Variants of a minibinder against 60S ribosomal protein L33

The starting design is a 93-residue minibinder that lays its three strands against strands and neighbouring loops of the eukaryotic 60S ribosomal protein L33.

Target sequence: MPSEAGHRLYVKGRHLSYQRSRHTTRPATSLIKIEGVDNTEGANFYLGKKVAFVYRGQKEIRGTKIRVIWGKVTRPHGNSGVVRAKFTSPLPTKSFGASVRVMLYPSSI

Starting design: GEEDDPDEGLEDDSEEGREYNRIFRRVKRIAARVAARYPGMKAMAFRNSPNMALVVIDAPSESAEARRLAREIYRALRQYRRRMFSRVMIYAQ

A model of the two together, with the target as the first chain:
């Protein structure tokens, strides 16, 4: 059932790895596999979308164990629906394989 | 990741920045108040820019009750839509 309500405004993605260049590893830029996207054209829809890595920490900080690291989709990576996303801080290495949420709004199209 | 401290991005001495900080505090309070009517679920607000908020519902599952809570929070925050762009998500365990 498609929902037009604002309570769910994201698609799932998966944190694959950090982006590497030939000069350096760039830990603030990660590779994200977006569910349901299998080519570059589909990946282009997500350019500019915000990405949230939401996780539960061990300690309560400011009344919550929930934590969020924010990022933004910057460009396609390869031809199989993977994108690059730059995060405000590097995602934890333990989060390789973990889910992220790619926000659908605001729409760039 | 430790960079998503809830206070990060709140340091803005301009009049507009102080207004956004005030609105965000109201967003947090409203989300918590609405969620209090739903035993077993909590709602927390996060932001990565002055005028944008993500409300996360910490729930045991993505149930009909969790979806109802999300809709209620979204509606309660609609009054700030022009100044605080809010999104509500459910984080299921």
């Amino acid at each position: 059932m498609p929902s037009e309500a604002g309570h769910r405004l994201y698609v799932k993605g998966r944190h694959l790895s950090y982006q590497r260049s030939r000069h350096t590893t760039r830990p603030a830029t990660s590779l994200i596999k977006i569910e349901g996207v299998d080519n570059t054209e589909g990946a282009n829809f997500y350019l500019g979308k915000k990405v949230a890595f939401v996780y539960r920490g061990q300690k309560e900080i400011r009344g919550t164990k929930i934590r969020v690291i924010w990022g933004k989709v910057t460009r396609p990576h390869g031809n199989s629906g993977v994108v690059r996303a730059k995060f405000t801080s590097p995602l934890p290495t333990k989060s390789f394989g973990a889910s992220v949420r790619v926000m659908l709004y605001p729409s760039s199209i | 990741g430790e960079e998503d401290d809830p206070d990060e991005g709140l340091e803005d001495d301009s009049e507009e920045g102080r207004e956004y900080n005030r609105i965000f505090r109201r967003v947090k309070r409203i989300a918590a108040r609405v969620a209090a009517r739903y035993p077993g679920m909590k709602a927390m607000a996060f932001r990565n820019s002055p005028n944008m908020a993500l409300v996360v519902i910490d729930a045991p599952s993505e149930s009909a009750e969790a979806r109802r809570l999300a809709r209620e929070i979204y509606r309660a925050l609609r009054q700030y839509r022009r100044r605080m762009f809010s999104r509500v998500m459910i984080y299921a365990q």

Every structure and every effect on binding described here is computed, not measured.

Binder Phe46, Leu54, Val56, Met89 and Tyr91 cover a largely hydrophobic surface that includes target Val54, Ile66, Val68, Trp70 and Met103. Binder Asp58 forms a salt bridge with target Arg56, while Asp5 and Asp7, in the binder's N-terminal loop, pair with target Arg62. Each trial mutates the binder and is compared with the best design so far, called the reference.

1. Would I regret ordering aspartate 4 to isoleucine with isoleucine 90 to glutamine, given that the first rests on target Val68 and the second, in strand 3, grazes target Tyr10? Probably; predicted binding gets worse, and neither is kept. The variant cannot be placed on the target with confidence, so there are no contacts to show which mutation is responsible.

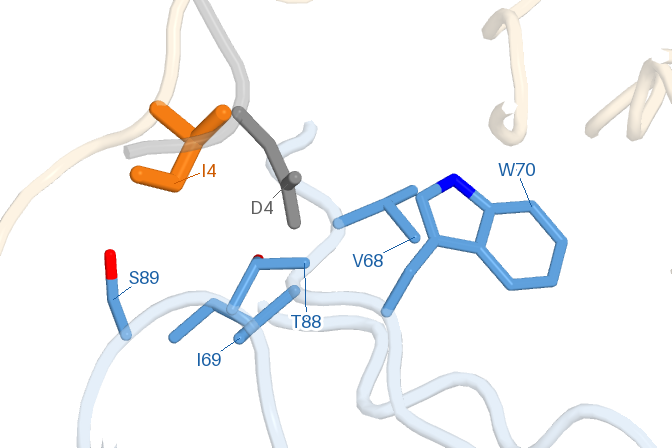
Aspartate 4 to isoleucine, with the old side chain gray, the new one orange, and target residues including Val68, Ile69 and Trp70 blue. Here and below, any dashes link polar atoms that lie close in one sampled model; the text follows the consensus of the predictions, so the two can differ.

2. Valine 56, in strand 2, lies against target Ile66. Does valine 56 to leucine make a stronger or weaker binder than the reference? Much weaker, by prediction, so valine stays. No reliable pose emerges, but leucine is longer and less suited to strands, and it may crowd a closely fitted spot.

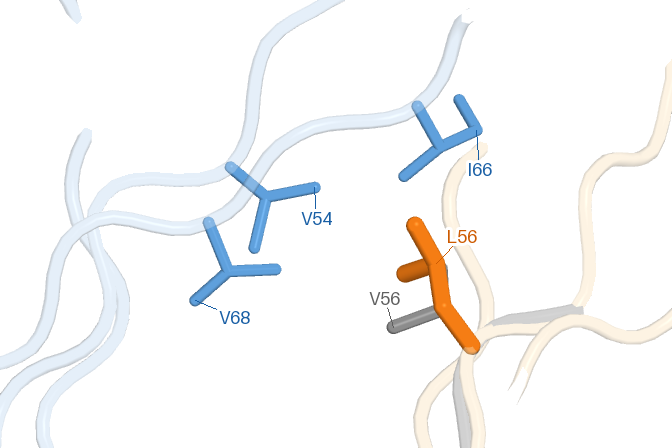
Valine 56 to leucine, laid onto the earlier design's pose, with target Val54, Ile66 and Val68.

3. Methionine 44, in strand 1, touches target Thr64, while arginine 71, in helix 2, has no lasting contact. What are methionine 44 to histidine and arginine 71 to phenylalanine likely to do to binding? They are predicted to enhance it, and this variant becomes the reference. His44 stays on target Thr64, and Phe71 reaches target Ser3. Either a more polar partner for the threonine or the added helix contact could be helping.

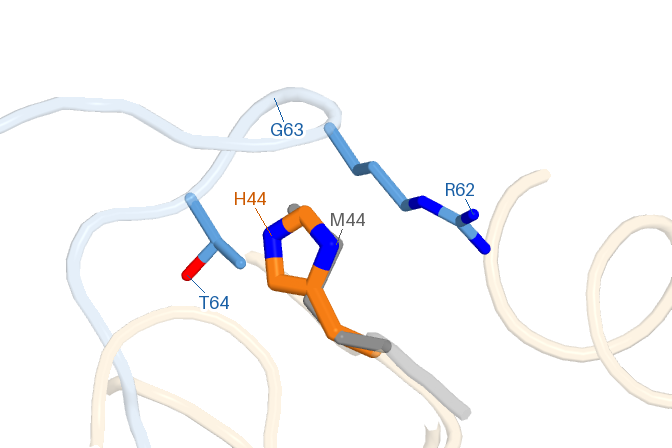
Methionine 44 to histidine, with target Arg62, Gly63 and Thr64.

4. Proline 6, in the N-terminal loop, only brushes target Trp70, and phenylalanine 71 sits on target Ser3. Is proline 6 to aspartate plus phenylalanine 71 to arginine an order I'd regret? No, it improves computed binding, and both are carried forward. Asp6 forms a salt bridge with target Arg62, and the restored Arg71 skims target Gly6. Binder Asp5 also meets target Trp70, and binder Ser49 hydrogen-bonds to target Lys50. The new charge pair is a plausible reason, though neither mutation is tested alone.

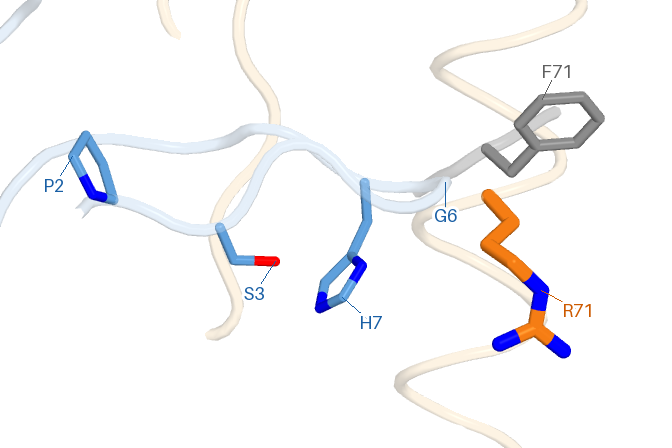
Phenylalanine 71 to arginine, with target Pro2, Ser3, Gly6 and His7.

5. Methionine 52, in strand 2, contacts target Trp70 and Tyr105, and phenylalanine 85, in strand 3, contacts target Leu104 and Tyr105. Is binding stronger or weaker with methionine 52 to tyrosine and phenylalanine 85 to isoleucine? Neither; it is modelled about on par with the reference, which stands. Tyr52 adds target Lys50 and Met103, but Ile85 lets go of target Leu104, and binder Asn51 loses a hydrogen bond to target Tyr105. Gains and losses may cancel.

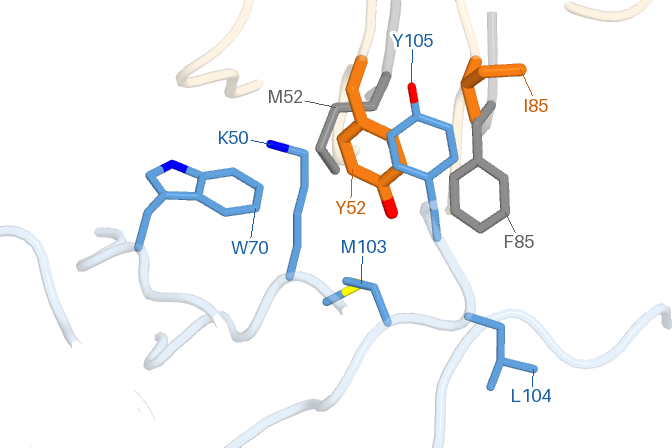
Methionine 52 to tyrosine and phenylalanine 85 to isoleucine, with target Lys50, Trp70, Met103, Leu104 and Tyr105.

6. What is leucine 54 to valine likely to do, at a strand 2 position nestled against target Trp70 and Met103? It is expected to diminish binding, so leucine stays. The valine touches Trp70 but seems too short to reach Met103. Binder Ile90 gains a backbone hydrogen bond to target Arg101, yet binder Asn48 and Ser49 lose their bonds to target Lys50.

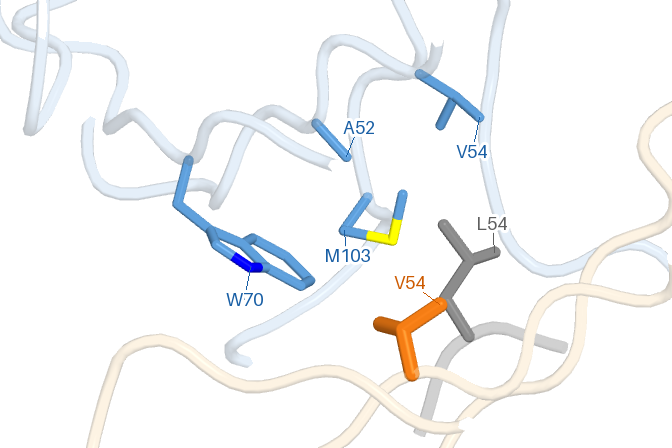
Leucine 54 to valine, with target Ala52, Val54, Trp70 and Met103.

7. Asparagine 48, in a loop, hydrogen-bonds to target Lys50 and leans on target Trp70, while valine 56 meets target Ile66. Would I be sorry to order asparagine 48 to isoleucine with valine 56 to isoleucine? Probably; modelled binding worsens, and both are dropped. Ile48 keeps both partners, bonding to Lys50 through its backbone, and Ile56 adds target Val54. However, the binder shifts, and its Ser49 and Asn51 lose their hydrogen bonds to the target. Extra bulk at either site could be the cause.

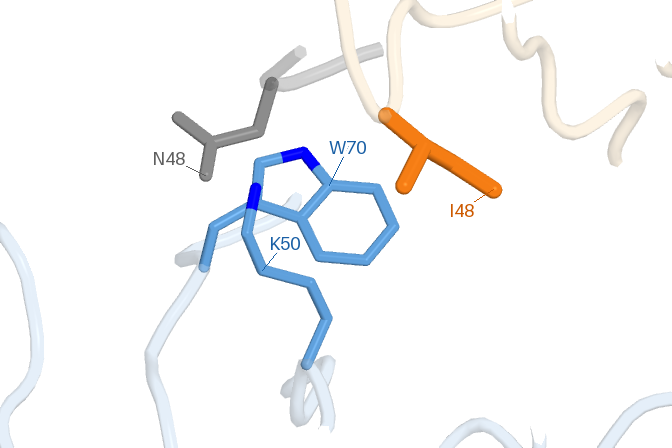
Asparagine 48 to isoleucine, with target Lys50 and Trp70.

8. Now that aspartate 4 has no regular partner on the target, does aspartate 4 to phenylalanine strengthen or weaken binding? Neither; the prediction is about level, and the reference is unchanged. Phe4 only grazes target Arg62, while binder Asp5 and Phe85 part from target Trp70 and Leu104, respectively. The ring apparently finds no pocket to fill.

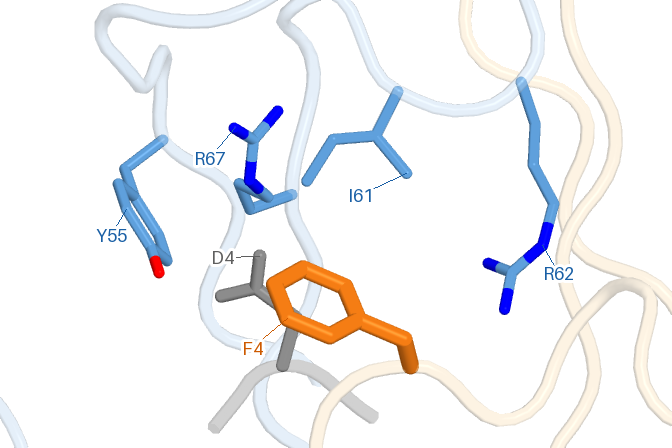
Aspartate 4 to phenylalanine, with target Tyr55, Ile61, Arg62 and Arg67.

9. Serine 49, in a loop, hydrogen-bonds to target Lys50 and touches target Tyr105, and leucine 54 spans target Trp70 and Met103. What would serine 49 to lysine with leucine 54 to valine do to binding? Likely diminish it, according to the prediction, so neither is kept. The binder moves, its Lys49 holds no steady contact, and its Val54 again misses Met103, despite new contacts elsewhere. Lysine may be unwelcome near target Lys50, but the valine alone is already a setback in trial 6.

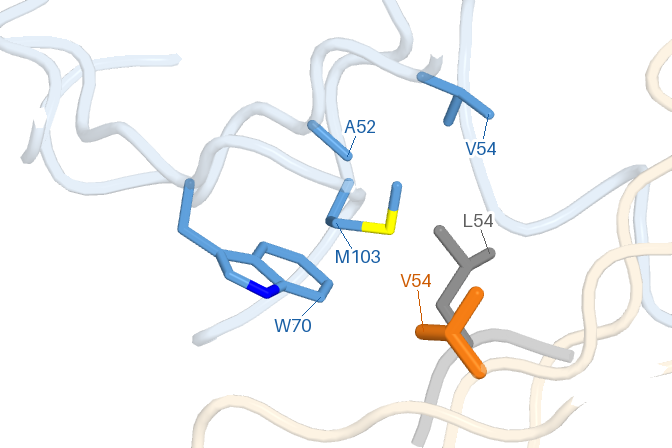
Leucine 54 to valine, shown with target Ala52, Val54, Trp70 and Met103.

10. Arginine 87, in strand 3, lies against target Arg8 and Leu9, bringing two positive charges close together. Is arginine 87 to alanine something I'd regret ordering? No, predicted binding improves, and this is the new reference. Ala87 still touches Leu9, so relief of charge repulsion is the likely benefit. Among other adjustments, binder Met52 trades target Tyr105 for target Lys50, Met103 and Pro106.

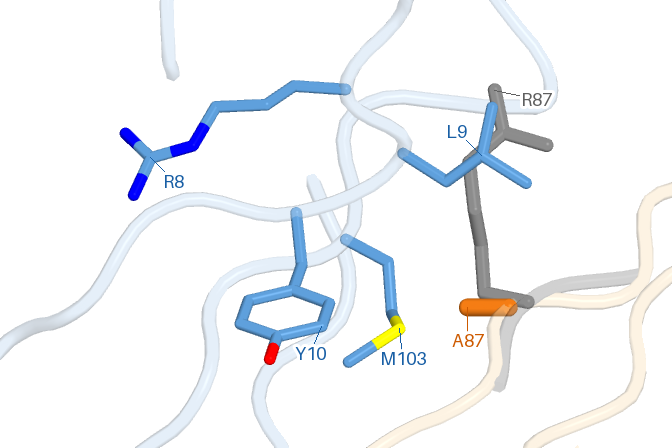
Arginine 87 to alanine, with target Arg8, Leu9, Tyr10 and Met103.

11. Valine 88, in strand 3, scarcely reaches target Tyr10. Is the valine 88 to aspartate variant stronger or weaker than the reference? It is computed to be far weaker and is set aside. Asp88 presses on Tyr10 and hydrogen-bonds to it, but the pose changes: binder Met89 leaves target Val54, and binder Gln93 leaves target Arg56. Aspartate is charged and a poor strand former, so it may unsettle a strand that carries much of the interface.

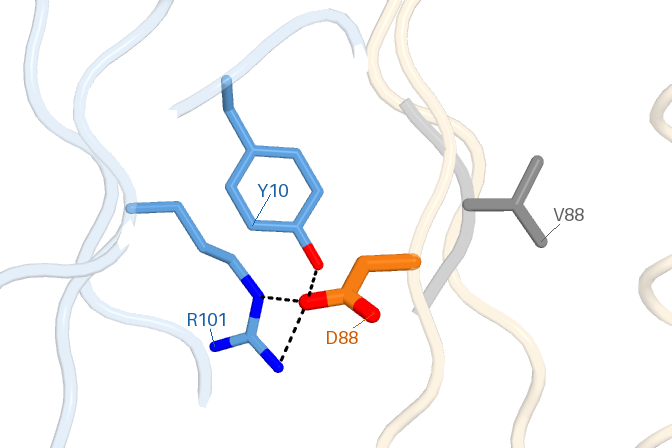
Valine 88 to aspartate, with the old binder laid onto the new pose and target Tyr10 and Arg101 drawn.

12. With arginine 71 making no consistent contact, what is arginine 71 to leucine likely to do to binding? Likely nothing, as modelled, and arginine remains. Leu71 does touch target Glu4, but a hydrophobic side chain probably gains little from a charged residue near the end of the target chain.

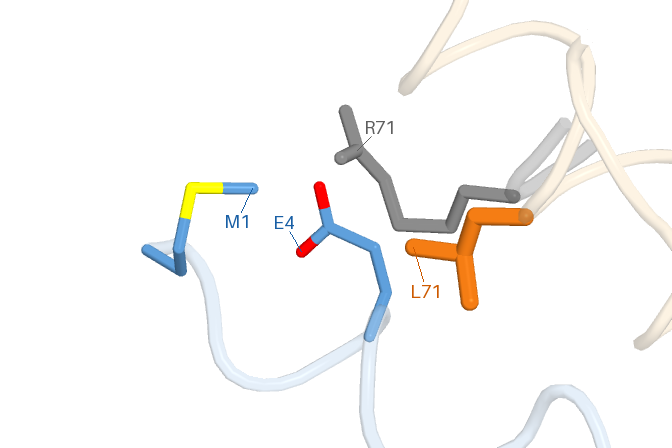
Arginine 71 to leucine, with target Met1 and Glu4.

13. Would I regret asparagine 48 to methionine, given the asparagine's hydrogen bond to target Lys50 and its contact with target Trp70? Probably; computed binding gets worse, so asparagine stays. Met48 touches target Lys50, Trp70 and Met103 without that bond. Binder Ser49 also loses its bond to Lys50, and binder Met52 comes off Trp70. The longer side chain may be displacing its neighbours.

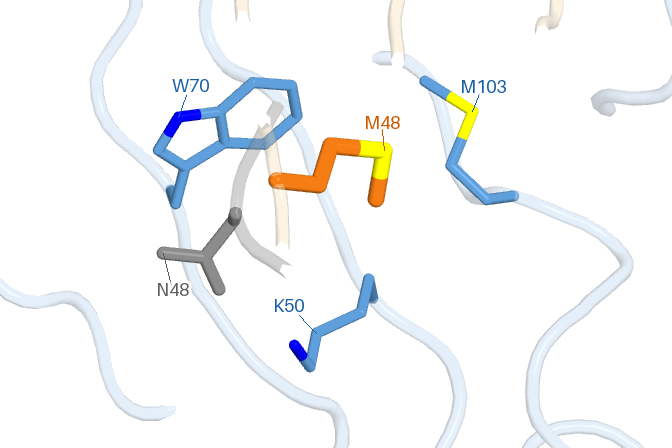
Asparagine 48 to methionine, with target Lys50, Trp70 and Met103.

14. Aspartate 58, in strand 2, pairs with target Arg56 and rests on target Ile66. Does aspartate 58 to isoleucine give a stronger or weaker binder? Weaker, in the prediction, and the reference holds. Ile58 keeps Ile66 but cannot form the salt bridge. Binder Tyr91 and Gln93 lose Arg56 too, and binder Val56 loses Ile66. This suggests that the aspartate holds the target arginine where other side chains can pack around it.

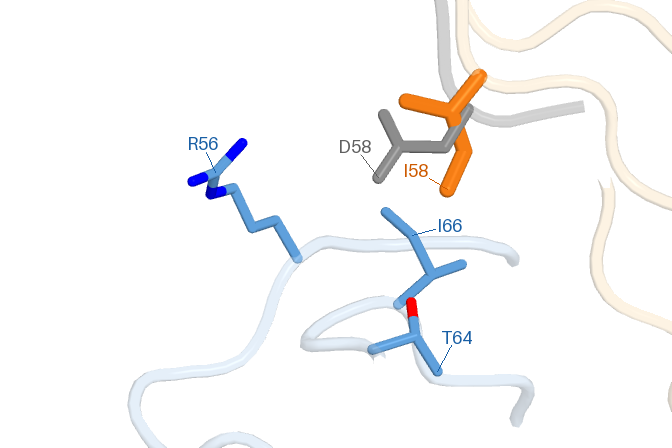
Aspartate 58 to isoleucine, with target Arg56, Thr64 and Ile66.

15. What is leucine 54 to tyrosine likely to do, where the leucine contacts target Trp70 and Met103? It is predicted to diminish binding sharply and is not kept. Tyr54 hydrogen-bonds to Trp70 and reaches target Val68, but gives up Met103. The binder shifts, its Phe46 leaves Val68, and its Asn48 and Ser49 lose their bonds to target Lys50. The ring seems too large for a site where valine seems too small.

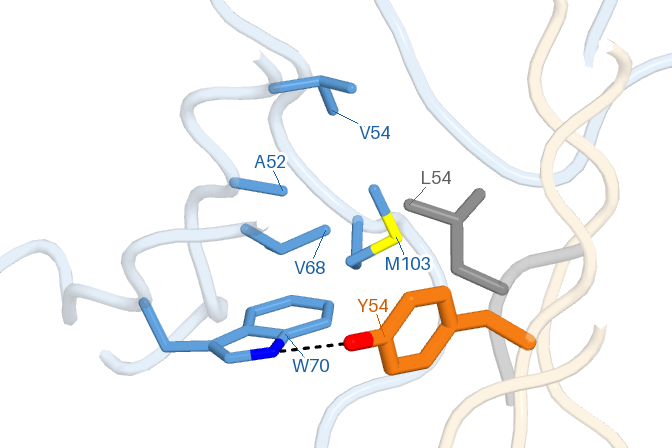
Leucine 54 to tyrosine, with target Ala52, Val54, Val68, Trp70 and Met103.

16. Aspartate 5 has no stable target contact in the reference. Is aspartate 5 to lysine an order I'd regret? Not really; expected binding is about unchanged, and the reference stays. Lys5 finds no partner either, which probably explains why reversing the charge matters little, although binder Met52 loses touch with target Lys50.

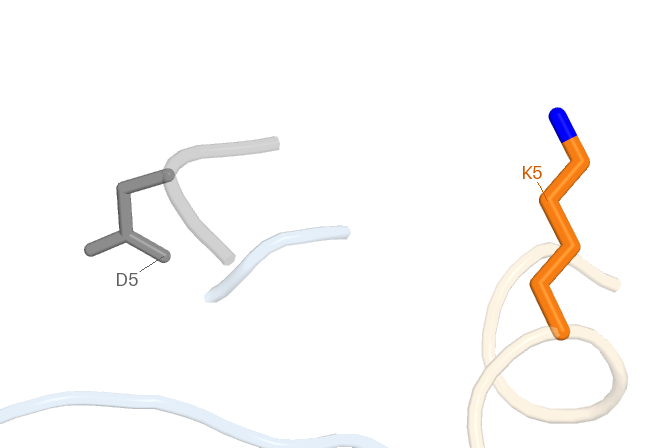
Aspartate 5 to lysine, with the old binder laid onto the new pose and no target residue near enough to draw.

17. Is binding stronger or weaker after asparagine 48 to proline, which replaces a residue bonded to target Lys50 and packed against target Trp70? Neither; it is predicted to be about on par, and asparagine is retained. Pro48 touches both residues, though neither it nor binder Ser49 hydrogen-bonds to Lys50. Those bonds thus look dispensable, and compactness may be what separates asparagine and proline from methionine and isoleucine here.

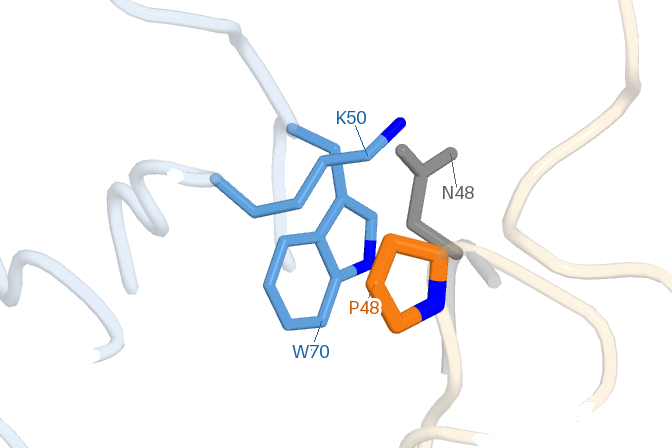
Asparagine 48 to proline, with target Lys50 and Trp70.

18. Serine 86, in strand 3, lightly brushes target Leu9. What is serine 86 to isoleucine likely to do to binding? Likely enhance it, by computation, and the variant becomes the reference. Ile86 still only brushes Leu9, so its own contacts do not explain the gain. The pose adjusts, bringing binder Asn51 and Met52 back onto target Tyr105 as Met52 leaves target Lys50, Met103 and Pro106. Isoleucine favors strands and may steady this one.

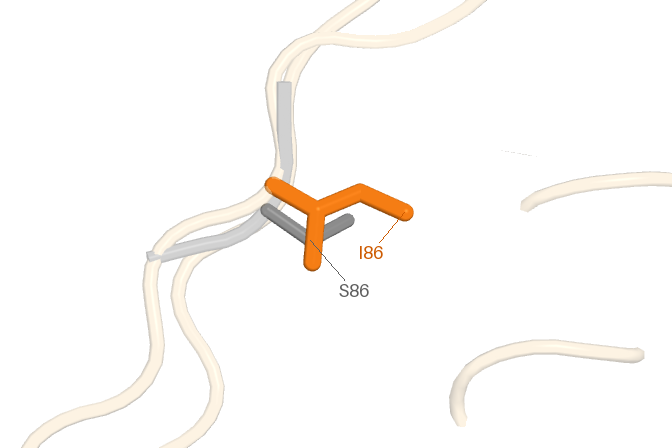
Serine 86 to isoleucine, with no target residue near enough to draw.

19. Would I regret ordering tyrosine 74 to asparagine, when this helix 2 tyrosine rests on target His7? Not really; predicted binding is about the same, and the reference keeps its tyrosine. Asn74 makes no lasting contact, while binder His44 picks up target Gly63. The contact with His7 appears to contribute little.

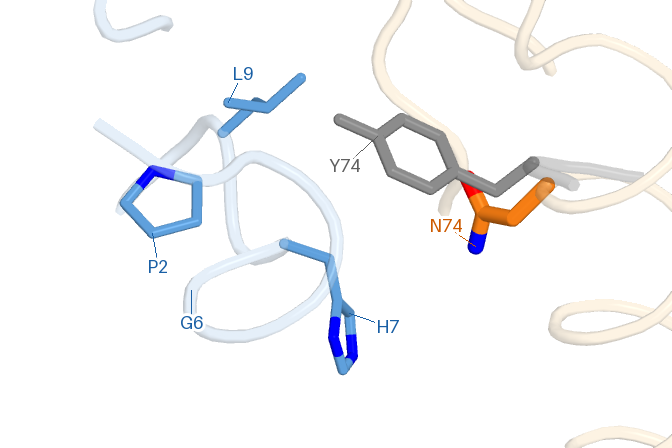
Tyrosine 74 to asparagine, with target Pro2, Gly6, His7 and Leu9.

The best design overall is that of trial 18, which has a confidently modelled interface and ranks far above the start in predicted binding. It carries proline 6 to aspartate, methionine 44 to histidine, serine 86 to isoleucine and arginine 87 to alanine.

Final design: GEEDDDDEGLEDDSEEGREYNRIFRRVKRIAARVAARYPGMKAHAFRNSPNMALVVIDAPSESAEARRLAREIYRALRQYRRRMFIAVMIYAQ

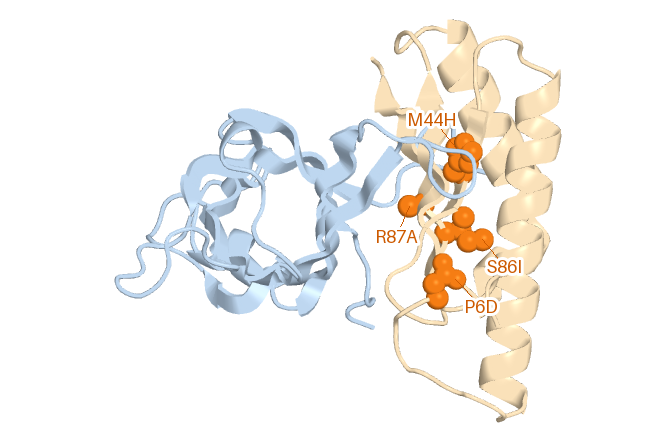
The whole final complex, with the target pale blue, the binder pale orange, and side chains that differ from the start as orange spheres.

So what does this target want from a binder? The predictions favor a sheet of closely fitted hydrophobic side chains: binder Phe46 on target Ile66 and Val68, binder Leu54 on target Trp70 and Met103, binder Met89 and Tyr91 around target Val54, and binder Met52 and Phe85 by target Tyr105. Size appears to matter, with leucine preferred to valine or tyrosine at binder position 54, and valine to leucine at 56.

Around that core, they favor aspartate at binder position 58 to pair with target Arg56, a small neutral residue at 87 beside target Arg8, and a compact one at 48. Binder positions 86 and 88 do better with branched, hydrophobic strand formers, even though these hardly touch the target. Single mutations at binder positions 4, 5, 71 and 74 make little predicted difference. The things to avoid are extra bulk in the middle of the sheet, a positive charge next to target Arg8, aspartate at binder position 88, and loss of the salt bridge to target Arg56.